# Fitting an antibody Fv to the helical face of a phage protein

A helix that mixes isoleucine and tyrosine with charged side chains poses a chemical problem: a binder has to cover the nonpolar surface without burying charges or backbone groups unpaired. Here that surface belonged to a coil containing protein from unclassified Caudoviricetes, possibly a single domain of it, and the binder was an antibody Fv. All structures and binding outcomes below were computed, not measured.

Target sequence: MNTKDLNIIRTEHEINAIIFAVDGGWVKRRNLRAKLVDATNRLINERIDALRKEIRKLKAEGKKERDLIGMYSQITMLEIRKI

Starting Fv: VH: DVQLQESGPSLVKPSQTLSLTCSVTGDSDSLDFWSWIRKFPGNRLEYMGYVAYSNQHGYNPSLKSRISITRDTSKNQYYLDLNSVTTEDTATYYCANNLKFYWGQGTLVTVSA VL: DIVLTQSPATLSVTPGNSVSLSCRASQSVEGSLHWYQQKSHESPRLLIKYVTALDSGIPSRFSGSGSGTDFTLSINSVETEDFGMYFCQQLVEKRLTFGGGTKLEIK

Backbone model:
Amino acid sequence: MNTKDLNIIRTEHEINAIIFAVDGGWVKRRNLRAKLVDATNRLINERIDALRKEIRKLKAEGKKERDLIGMYSQITMLEIRKI
Amino acid sequence: DVQLQESGPSLVKPSQTLSLTCSVTGDSDSLDFWSWIRKFPGNRLEYMGYVAYSNQHGYNPSLKSRISITRDTSKNQYYLDLNSVTTEDTATYYCANNLKFYWGQGTLVTVSA
Amino acid sequence: DIVLTQSPATLSVTPGNSVSLSCRASQSVEGSLHWYQQKSHESPRLLIKYVTALDSGIPSRFSGSGSGTDFTLSINSVETEDFGMYFCQQLVEKRLTFGGGTKLEIK
Repeated sequence: MNTKDLNIIRTEHEINAIIFAVDGGWVKRRNLRAKLVDATNRLINERIDALRKEIRKLKAEGKKERDLIGMYSQITMLEIRKI
Repeated sequence: DVQLQESGPSLVKPSQTLSLTCSVTGDSDSLDFWSWIRKFPGNRLEYMGYVAYSNQHGYNPSLKSRISITRDTSKNQYYLDLNSVTTEDTATYYCANNLKFYWGQGTLVTVSA
Repeated sequence: DIVLTQSPATLSVTPGNSVSLSCRASQSVEGSLHWYQQKSHESPRLLIKYVTALDSGIPSRFSGSGSGTDFTLSINSVETEDFGMYFCQQLVEKRLTFGGGTKLEIK
């Protein structure tokens, strides 16, 4: 697992904490909640795009589908977490 | 380990609402989504819909006028309501987490007069 | 919704022979393609996740391949316990769908 994969895993925990606070009703102010939702979804989309770019790069370098499973599963998990 | 258990009536009369509960036990990720899936007597599987932690839900278009999927996170329970049932709704109903590939045992619901 | 078309609908095979089951998607599913086995009166059993990864405890005679829209489940040297229904399933953008299934039956 390279350093880029470790960075993706760490930021996932940060995204999850924000989603939990917003969905759990801990952020009550409507305009602040809306800003946090937008920021979270942009962060999620940026990470999905980075994963797709890395998948394309690894495929061009000859990596097989079995080597990409972790990234496919991360994309799926991020898609579900969009608010 | 996560376990999913369906509960509800095994027999429902036509035109009534079918109501099922999925109880989730074990260490589940509250950010997952849970779905309802049914298997008809001819072995065809139909995805019915889901509910996510963010209160988002999505329904199979063939059911969207009749279906409601809701949750109570304090009880770790997920609910299926299917209105105006007919004998064609006879099926085995499963709750599932399709991200982590957990399935309940299924519950057979028969719709008959 | 993404339509998954499985073929053939029914496949009769003598144990010991190898088979391939097809699943085709109406648009790309980006590796979010999974295979299940379902025997009578049982919950679906995950065989393969993300196109190629065998689930824990699945015999190595099962394998998955494909990409984008065209996917194959292969069973090398079919055993009598392998007959039943086989489904592909995709999950892209919260829009889960199943294929119509392939019935694998003993000849």

Residues are numbered sequentially along each chain, rather than by an antibody scheme. In the starting model, the light chain lay along the target's last helix and tail, from E65 to K82, and light-chain E30 formed a salt bridge with target R52. The heavy chain met target T76, M77, I80 and I83 and reached across to N16 and F20. Each variant was built on and compared with the template, meaning the best design up to that point.

## The helix face and its flanks

The first variant was heavy-chain D29G + light-chain Y50P. The aspartate had only grazed target R81, while the tyrosine had rested against target I69, Y72 and S73. The variant was predicted to bind less strongly than the template, and no reliable pose emerged. Proline cannot replace a broad aromatic surface and it constrains the backbone, which may explain the loss, although the glycine could also have loosened its own loop.

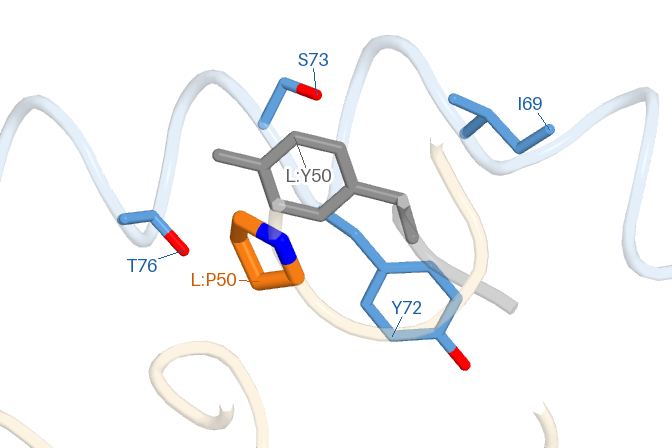
Light-chain Y50P beside target I69, Y72, S73 and T76, with the old side chain in gray, the new one in orange and target residues in blue. Each close-up shows one of several predicted models, with close polar atoms joined by dashes; the text counts only contacts that most of the models share.

Light-chain A53V enlarged an alanine that sat against target I69. In the prediction, this substitution seemed to hurt. The complex could not be modelled with confidence, but a branched side chain may have been too bulky so close to the helix.

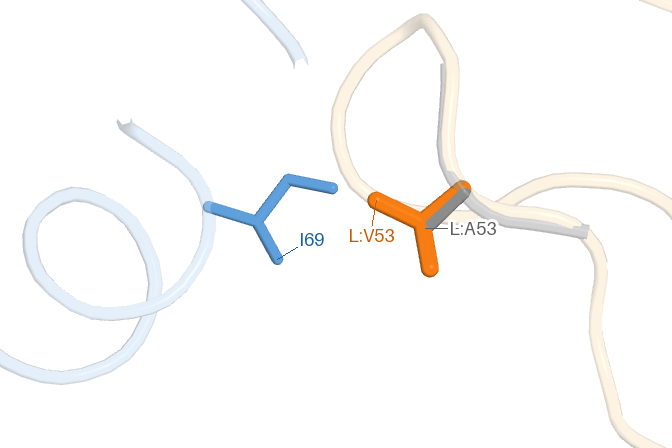
Light-chain A53V near target I69, with the variant laid onto the template's pose.

Heavy-chain Y53T + light-chain K94L replaced a tyrosine that touched target F20 and a lysine that lay against target I80 and hydrogen-bonded to the K82 backbone. Affinity was estimated to be lower than the template's, with no dependable placement of the Fv. Leucine has no side-chain hydrogen-bond donor and threonine offers less surface than tyrosine, so either could have been responsible.

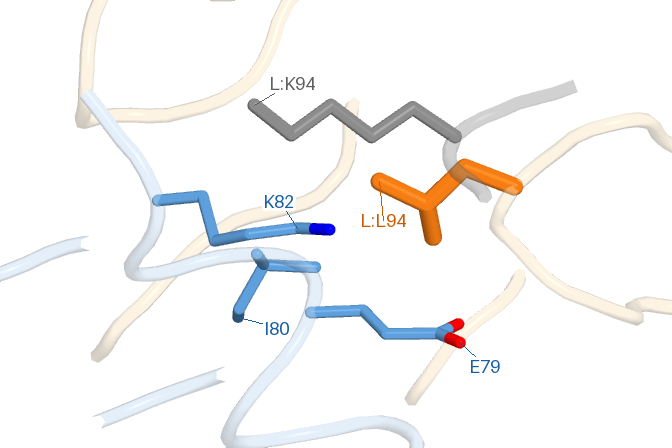
Light-chain K94L with target E79, I80 and K82.

Heavy-chain S30L + light-chain G31L put leucines in place of small residues that had brushed target F20 and Y72, respectively. The complex was expected to form less readily, and its geometry was uncertain. These positions may have lacked room, or the light-chain loop may have needed the backbone freedom of glycine.

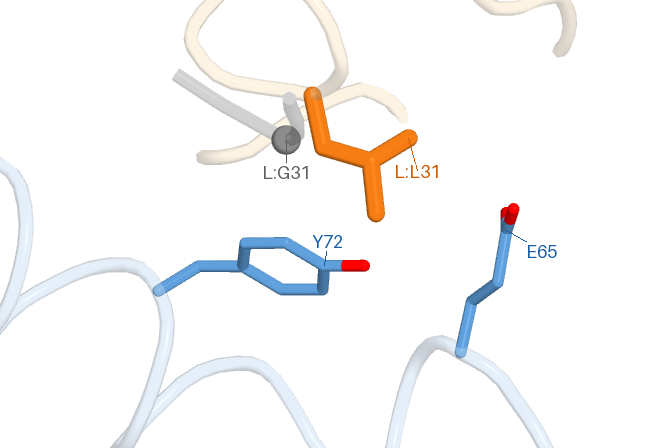
Light-chain G31L with target E65 and Y72.

Light-chain A53F exchanged the methyl group facing target I69 for an aromatic side chain. Modelled binding was weaker than the template's, and no trustworthy contacts could be read. Taken with the valine result, this suggested that extra hydrophobic bulk was hard to accommodate here.

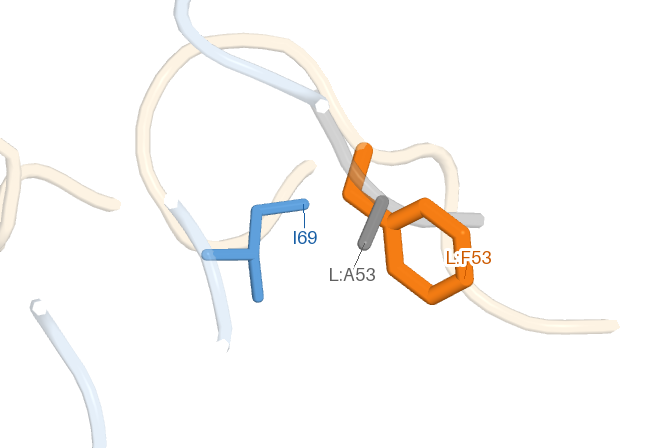
Light-chain A53F beside target I69.

Heavy-chain L99S + light-chain Y50D introduced small polar residues along the helix. The leucine had covered target T76, M77 and I80, and the tyrosine had covered I69, Y72 and S73. The pair appeared to harm predicted binding and gave no settled pose. Loss of nonpolar packing was a plausible cause, though it could not be assigned to one position.

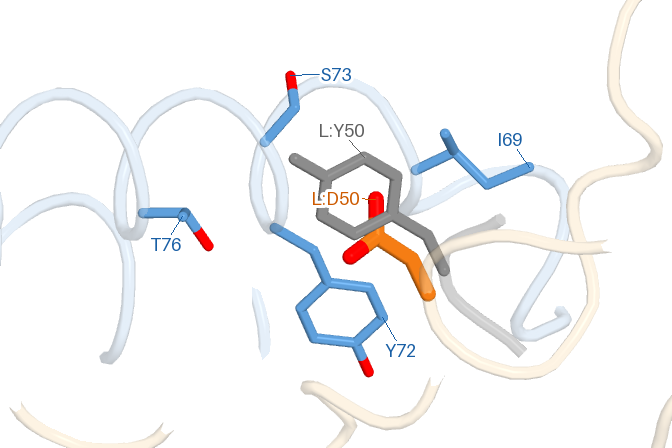
Light-chain Y50D with target I69, Y72, S73 and T76, the variant superposed on the template's pose.

Light-chain G31R + L91D placed charges where the glycine had skimmed target Y72 and the leucine had pressed against target T76. Estimated affinity fell below the template's, and the Fv found no convincing position. Burying an aspartate costs it its bound water, which may have mattered, as may the bulk of the arginine. The starting design was still the template.

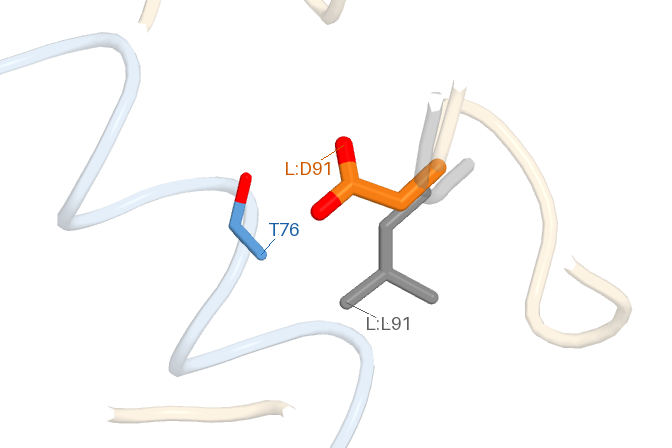
Light-chain L91D near target T76, with the variant laid onto the template's pose.

## The heavy-chain loops and the end of the helix

Heavy-chain A52Y + light-chain L91H changed an alanine with no stable target contact and the leucine on target T76. This complex was predicted to form more readily, and the variant became the template.

The pose shifted. Heavy-chain Y52 lay against target I80 and R81, while light-chain H91 kept the packing on T76 and hydrogen-bonded to it through the binder's backbone. Heavy-chain Y50 also reached I80, and heavy-chain Q56 traded its packing on target I83 for packing and a hydrogen bond at target E12. Light-chain E93 no longer sat close to the like charge of target E79. Better enclosure of I80 and less repulsion probably contributed, but neither substitution was tested alone.

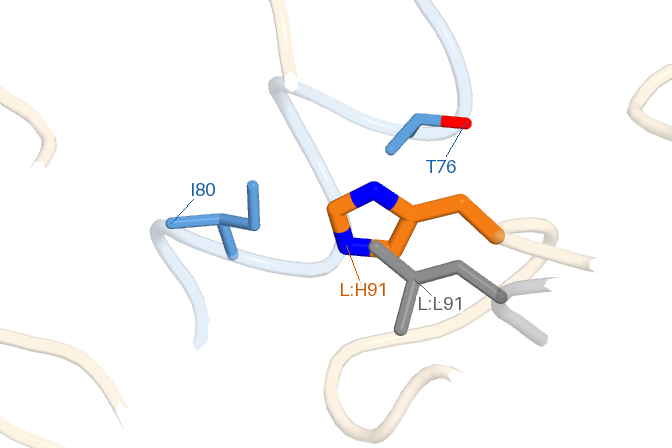
Light-chain L91H with target T76 and I80.

Heavy-chain Y53R replaced a tyrosine that, in the shifted pose, had no lasting contact with the target. The variant was computed to bind far more strongly than the template and was carried forward. The arginine made no lasting contact either, so direct contacts did not explain the gain.

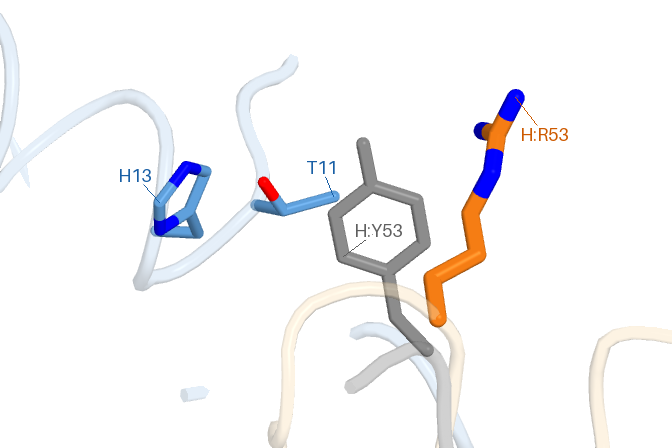
Heavy-chain Y53R with target T11 and H13.

Heavy-chain F33Y + Q56S altered a phenylalanine on target I80 and a glutamine that by now leaned on target E12 and hydrogen-bonded to the backbones of E12, R81 and K82. The change seemed to help in the prediction, and both substitutions entered the template. Heavy-chain Y33 stayed on I80, whereas S56 only skirted target I80 through I83. The lost hydrogen bonds made this hard to explain from contacts. The smaller serine may have eased crowding by the tail, or the added tyrosine hydroxyl may have suited a partly exposed position.

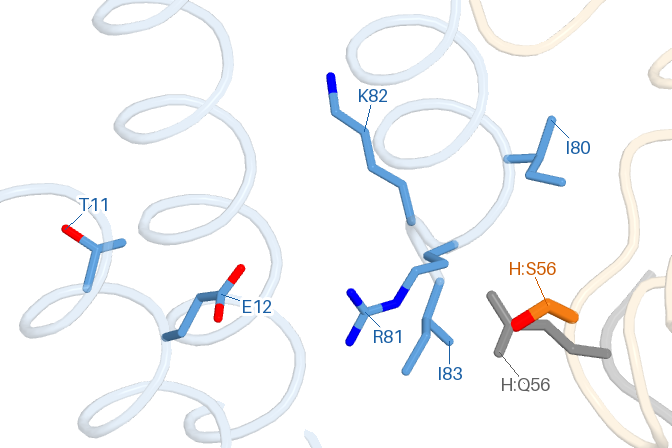
Heavy-chain Q56S with target T11, E12, I80, R81, K82 and I83.

## The middle of the helix and its rim

Heavy-chain D32N + light-chain S32F changed an aspartate without a steady target partner and a serine that lightly touched target Y72 and T76. Affinity was estimated to be far below the template's.

In a shifted pose, the asparagine hydrogen-bonded to the backbones of target R81 and K82, and the phenylalanine met target Y72 and I75. Heavy-chain R53 gained a salt bridge with target D23. However, heavy-chain Y33 and Y50 both lost their packing on I80, and Y50 lost its hydrogen bond there. The new contacts apparently could not make up for opening this aromatic cluster.

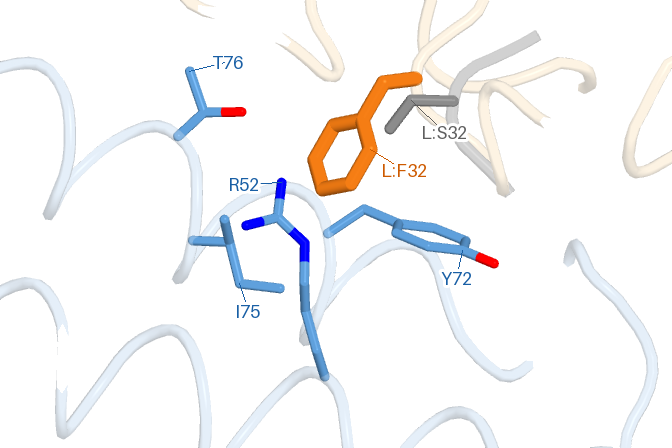
Light-chain S32F with target R52, Y72, I75 and T76.

Light-chain A53V + V92I enlarged two marginal residues: the alanine now only grazed target I69, and the valine brushed target R52, I75, T76 and E79. The complex was expected to form less readily. Light-chain V53 fitted against target R66 and I69, I92 remained peripheral, and heavy-chain N55 reached target D23, but light-chain Y50 lost its packing on target S73. As with the earlier substitutions at light-chain position 53, added bulk may have disturbed how the loop sat on the helix.

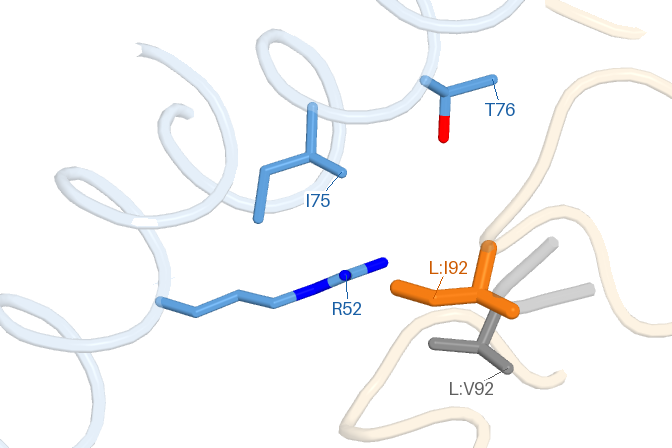
Light-chain V92I with target R52, I75 and T76.

## From the target's tail back along the helix

Heavy-chain Y33L + light-chain K94N replaced a ring on target I80 and a lysine that hydrogen-bonded to the target K82 backbone and, through its own backbone, to target E79. Predicted binding was much weaker than the template's, with no credible pose. Asparagine may have been too short to reach the tail, and leucine may have covered I80 less well than tyrosine.

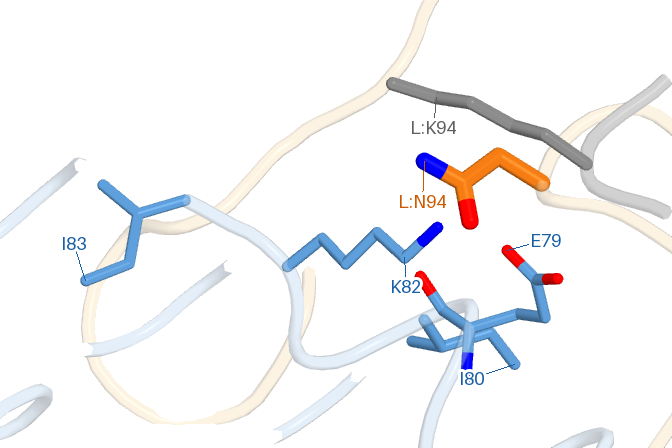
Light-chain K94N with target E79, I80, K82 and I83.

Light-chain G31L + Y50V changed the glycine at the fringe of target E65 and Y72 and the tyrosine spanning target I69, Y72 and S73. The pair seemed to hurt modelled binding badly and left the arrangement unresolved. Valine probably could not span the same stretch of helix, although the leucine had also appeared in an earlier unfavorable pair and could have shared the blame.

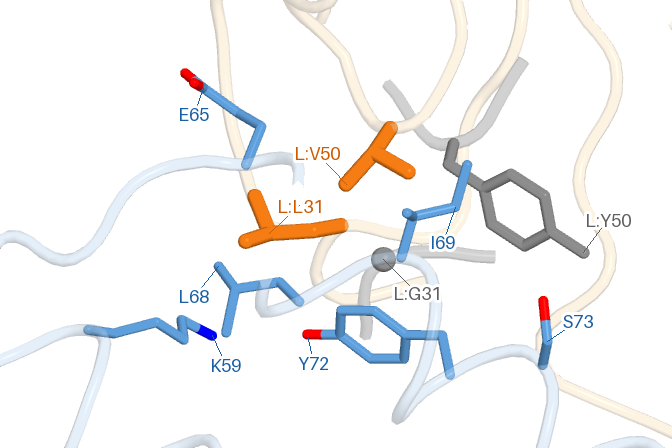
Light-chain G31L + Y50V with target K59, E65, L68, I69, Y72 and S73.

Heavy-chain Y52R + light-chain T52V replaced the tyrosine on target I80 and R81 and a threonine that no longer had a stable target contact. Computed affinity was far lower than the template's.

The new arginine still lay on I80 and hydrogen-bonded to its backbone, but did not pack against R81. The valine reached target E65 and R66. Heavy-chain Y50 lost both its packing and its hydrogen bond at I80, and light-chain K94 exchanged its bond to target E79 for packing on I80 and K82. Disruption of the tyrosine cluster was again a likely cause, perhaps worsened by a positive charge near target R81.

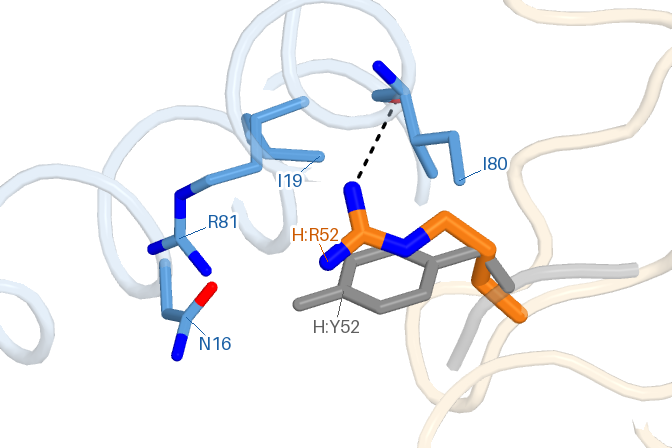
Heavy-chain Y52R with target N16, I19, I80 and R81, the template laid onto the variant's pose.

Light-chain Y50V + E93Y took the ring from target I69, Y72 and S73 and added one where a glutamate had just reached target E79. The complex was predicted to form much less readily, and no reliable structure resulted. The new tyrosine's role was unknown, but every variant lacking light-chain Y50 had fared worse, which pointed to the missing ring.

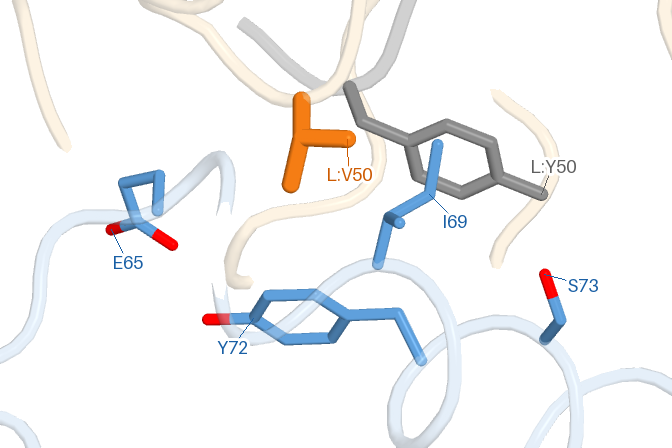
Light-chain Y50V with target E65, I69, Y72 and S73.

Light-chain S32F + V92I enlarged the serine that skimmed target Y72 and T76 and the valine bordering target R52, I75, T76 and E79. The variant was modelled as binding far less strongly than the template.

The phenylalanine again met target Y72 and I75, while the isoleucine only grazed E79. Heavy-chain L99 gained packing on target T76 and M77, and light-chain T52 hydrogen-bonded to target E65. In exchange, heavy-chain Y50 lost its bond to the I80 backbone, light-chain E30 came off Y72, and light-chain Y50 came off S73. Both variants with this phenylalanine lost that I80 bond, suggesting that a large ring at mid-helix displaced more useful contacts.

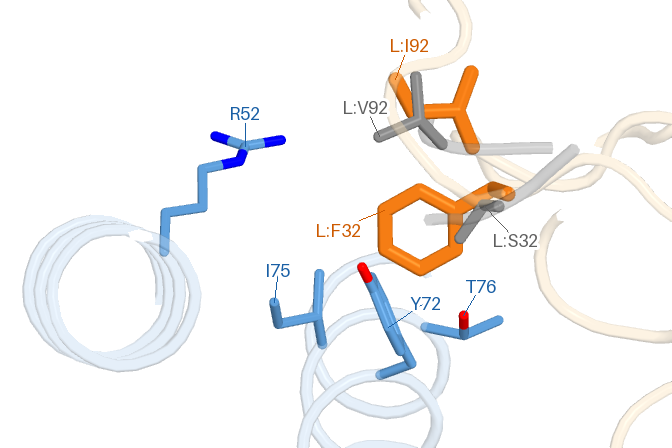
Light-chain S32F + V92I with target R52, Y72, I75 and T76.

## The whole interface

The best design carried heavy-chain F33Y + A52Y + Y53R + Q56S and light-chain L91H. Its predicted binding was far better than that of the start, and its interface was modelled with moderate confidence.

Final Fv: VH: DVQLQESGPSLVKPSQTLSLTCSVTGDSDSLDYWSWIRKFPGNRLEYMGYVYRSNSHGYNPSLKSRISITRDTSKNQYYLDLNSVTTEDTATYYCANNLKFYWGQGTLVTVSA VL: DIVLTQSPATLSVTPGNSVSLSCRASQSVEGSLHWYQQKSHESPRLLIKYVTALDSGIPSRFSGSGSGTDFTLSINSVETEDFGMYFCQQHVEKRLTFGGGTKLEIK

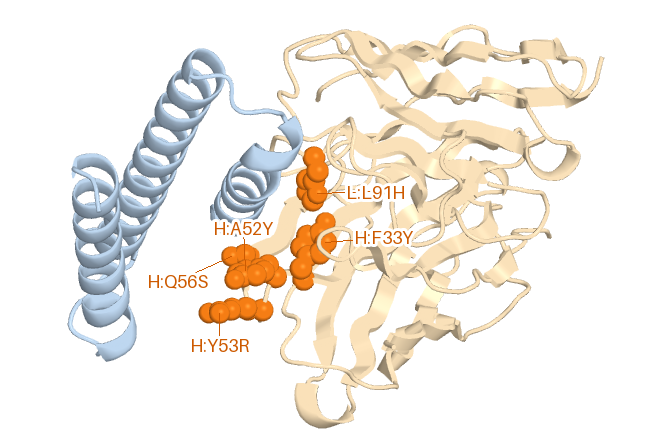
The whole final complex, with the target in pale blue, the binder in pale orange and side chains that differ from the start as orange spheres.

The predictions favored aromatic cover at two places on the helix. Heavy-chain Y33, Y50 and Y52 gathered around target I80, with Y50 also hydrogen-bonding to its backbone, and light-chain Y50 lay across target I69, Y72 and S73. Polar light-chain residues completed the interface: acidic E30 paired with target R52, H91 sat on target T76, and the long K94 bonded to target E79 and the K82 backbone. Arginine was strongly favored over tyrosine at heavy-chain position 53, for reasons the contacts did not reveal, and a small serine sufficed at heavy-chain position 56.

The predictions also favored keeping light-chain positions 31, 32 and 53 small, although only position 53 was tested alone. They argued against variants that removed the contacting tyrosines, shortened light-chain K94 or put aspartate against target T76. New contacts at the rim were a poor trade whenever they loosened the tyrosines around target I80.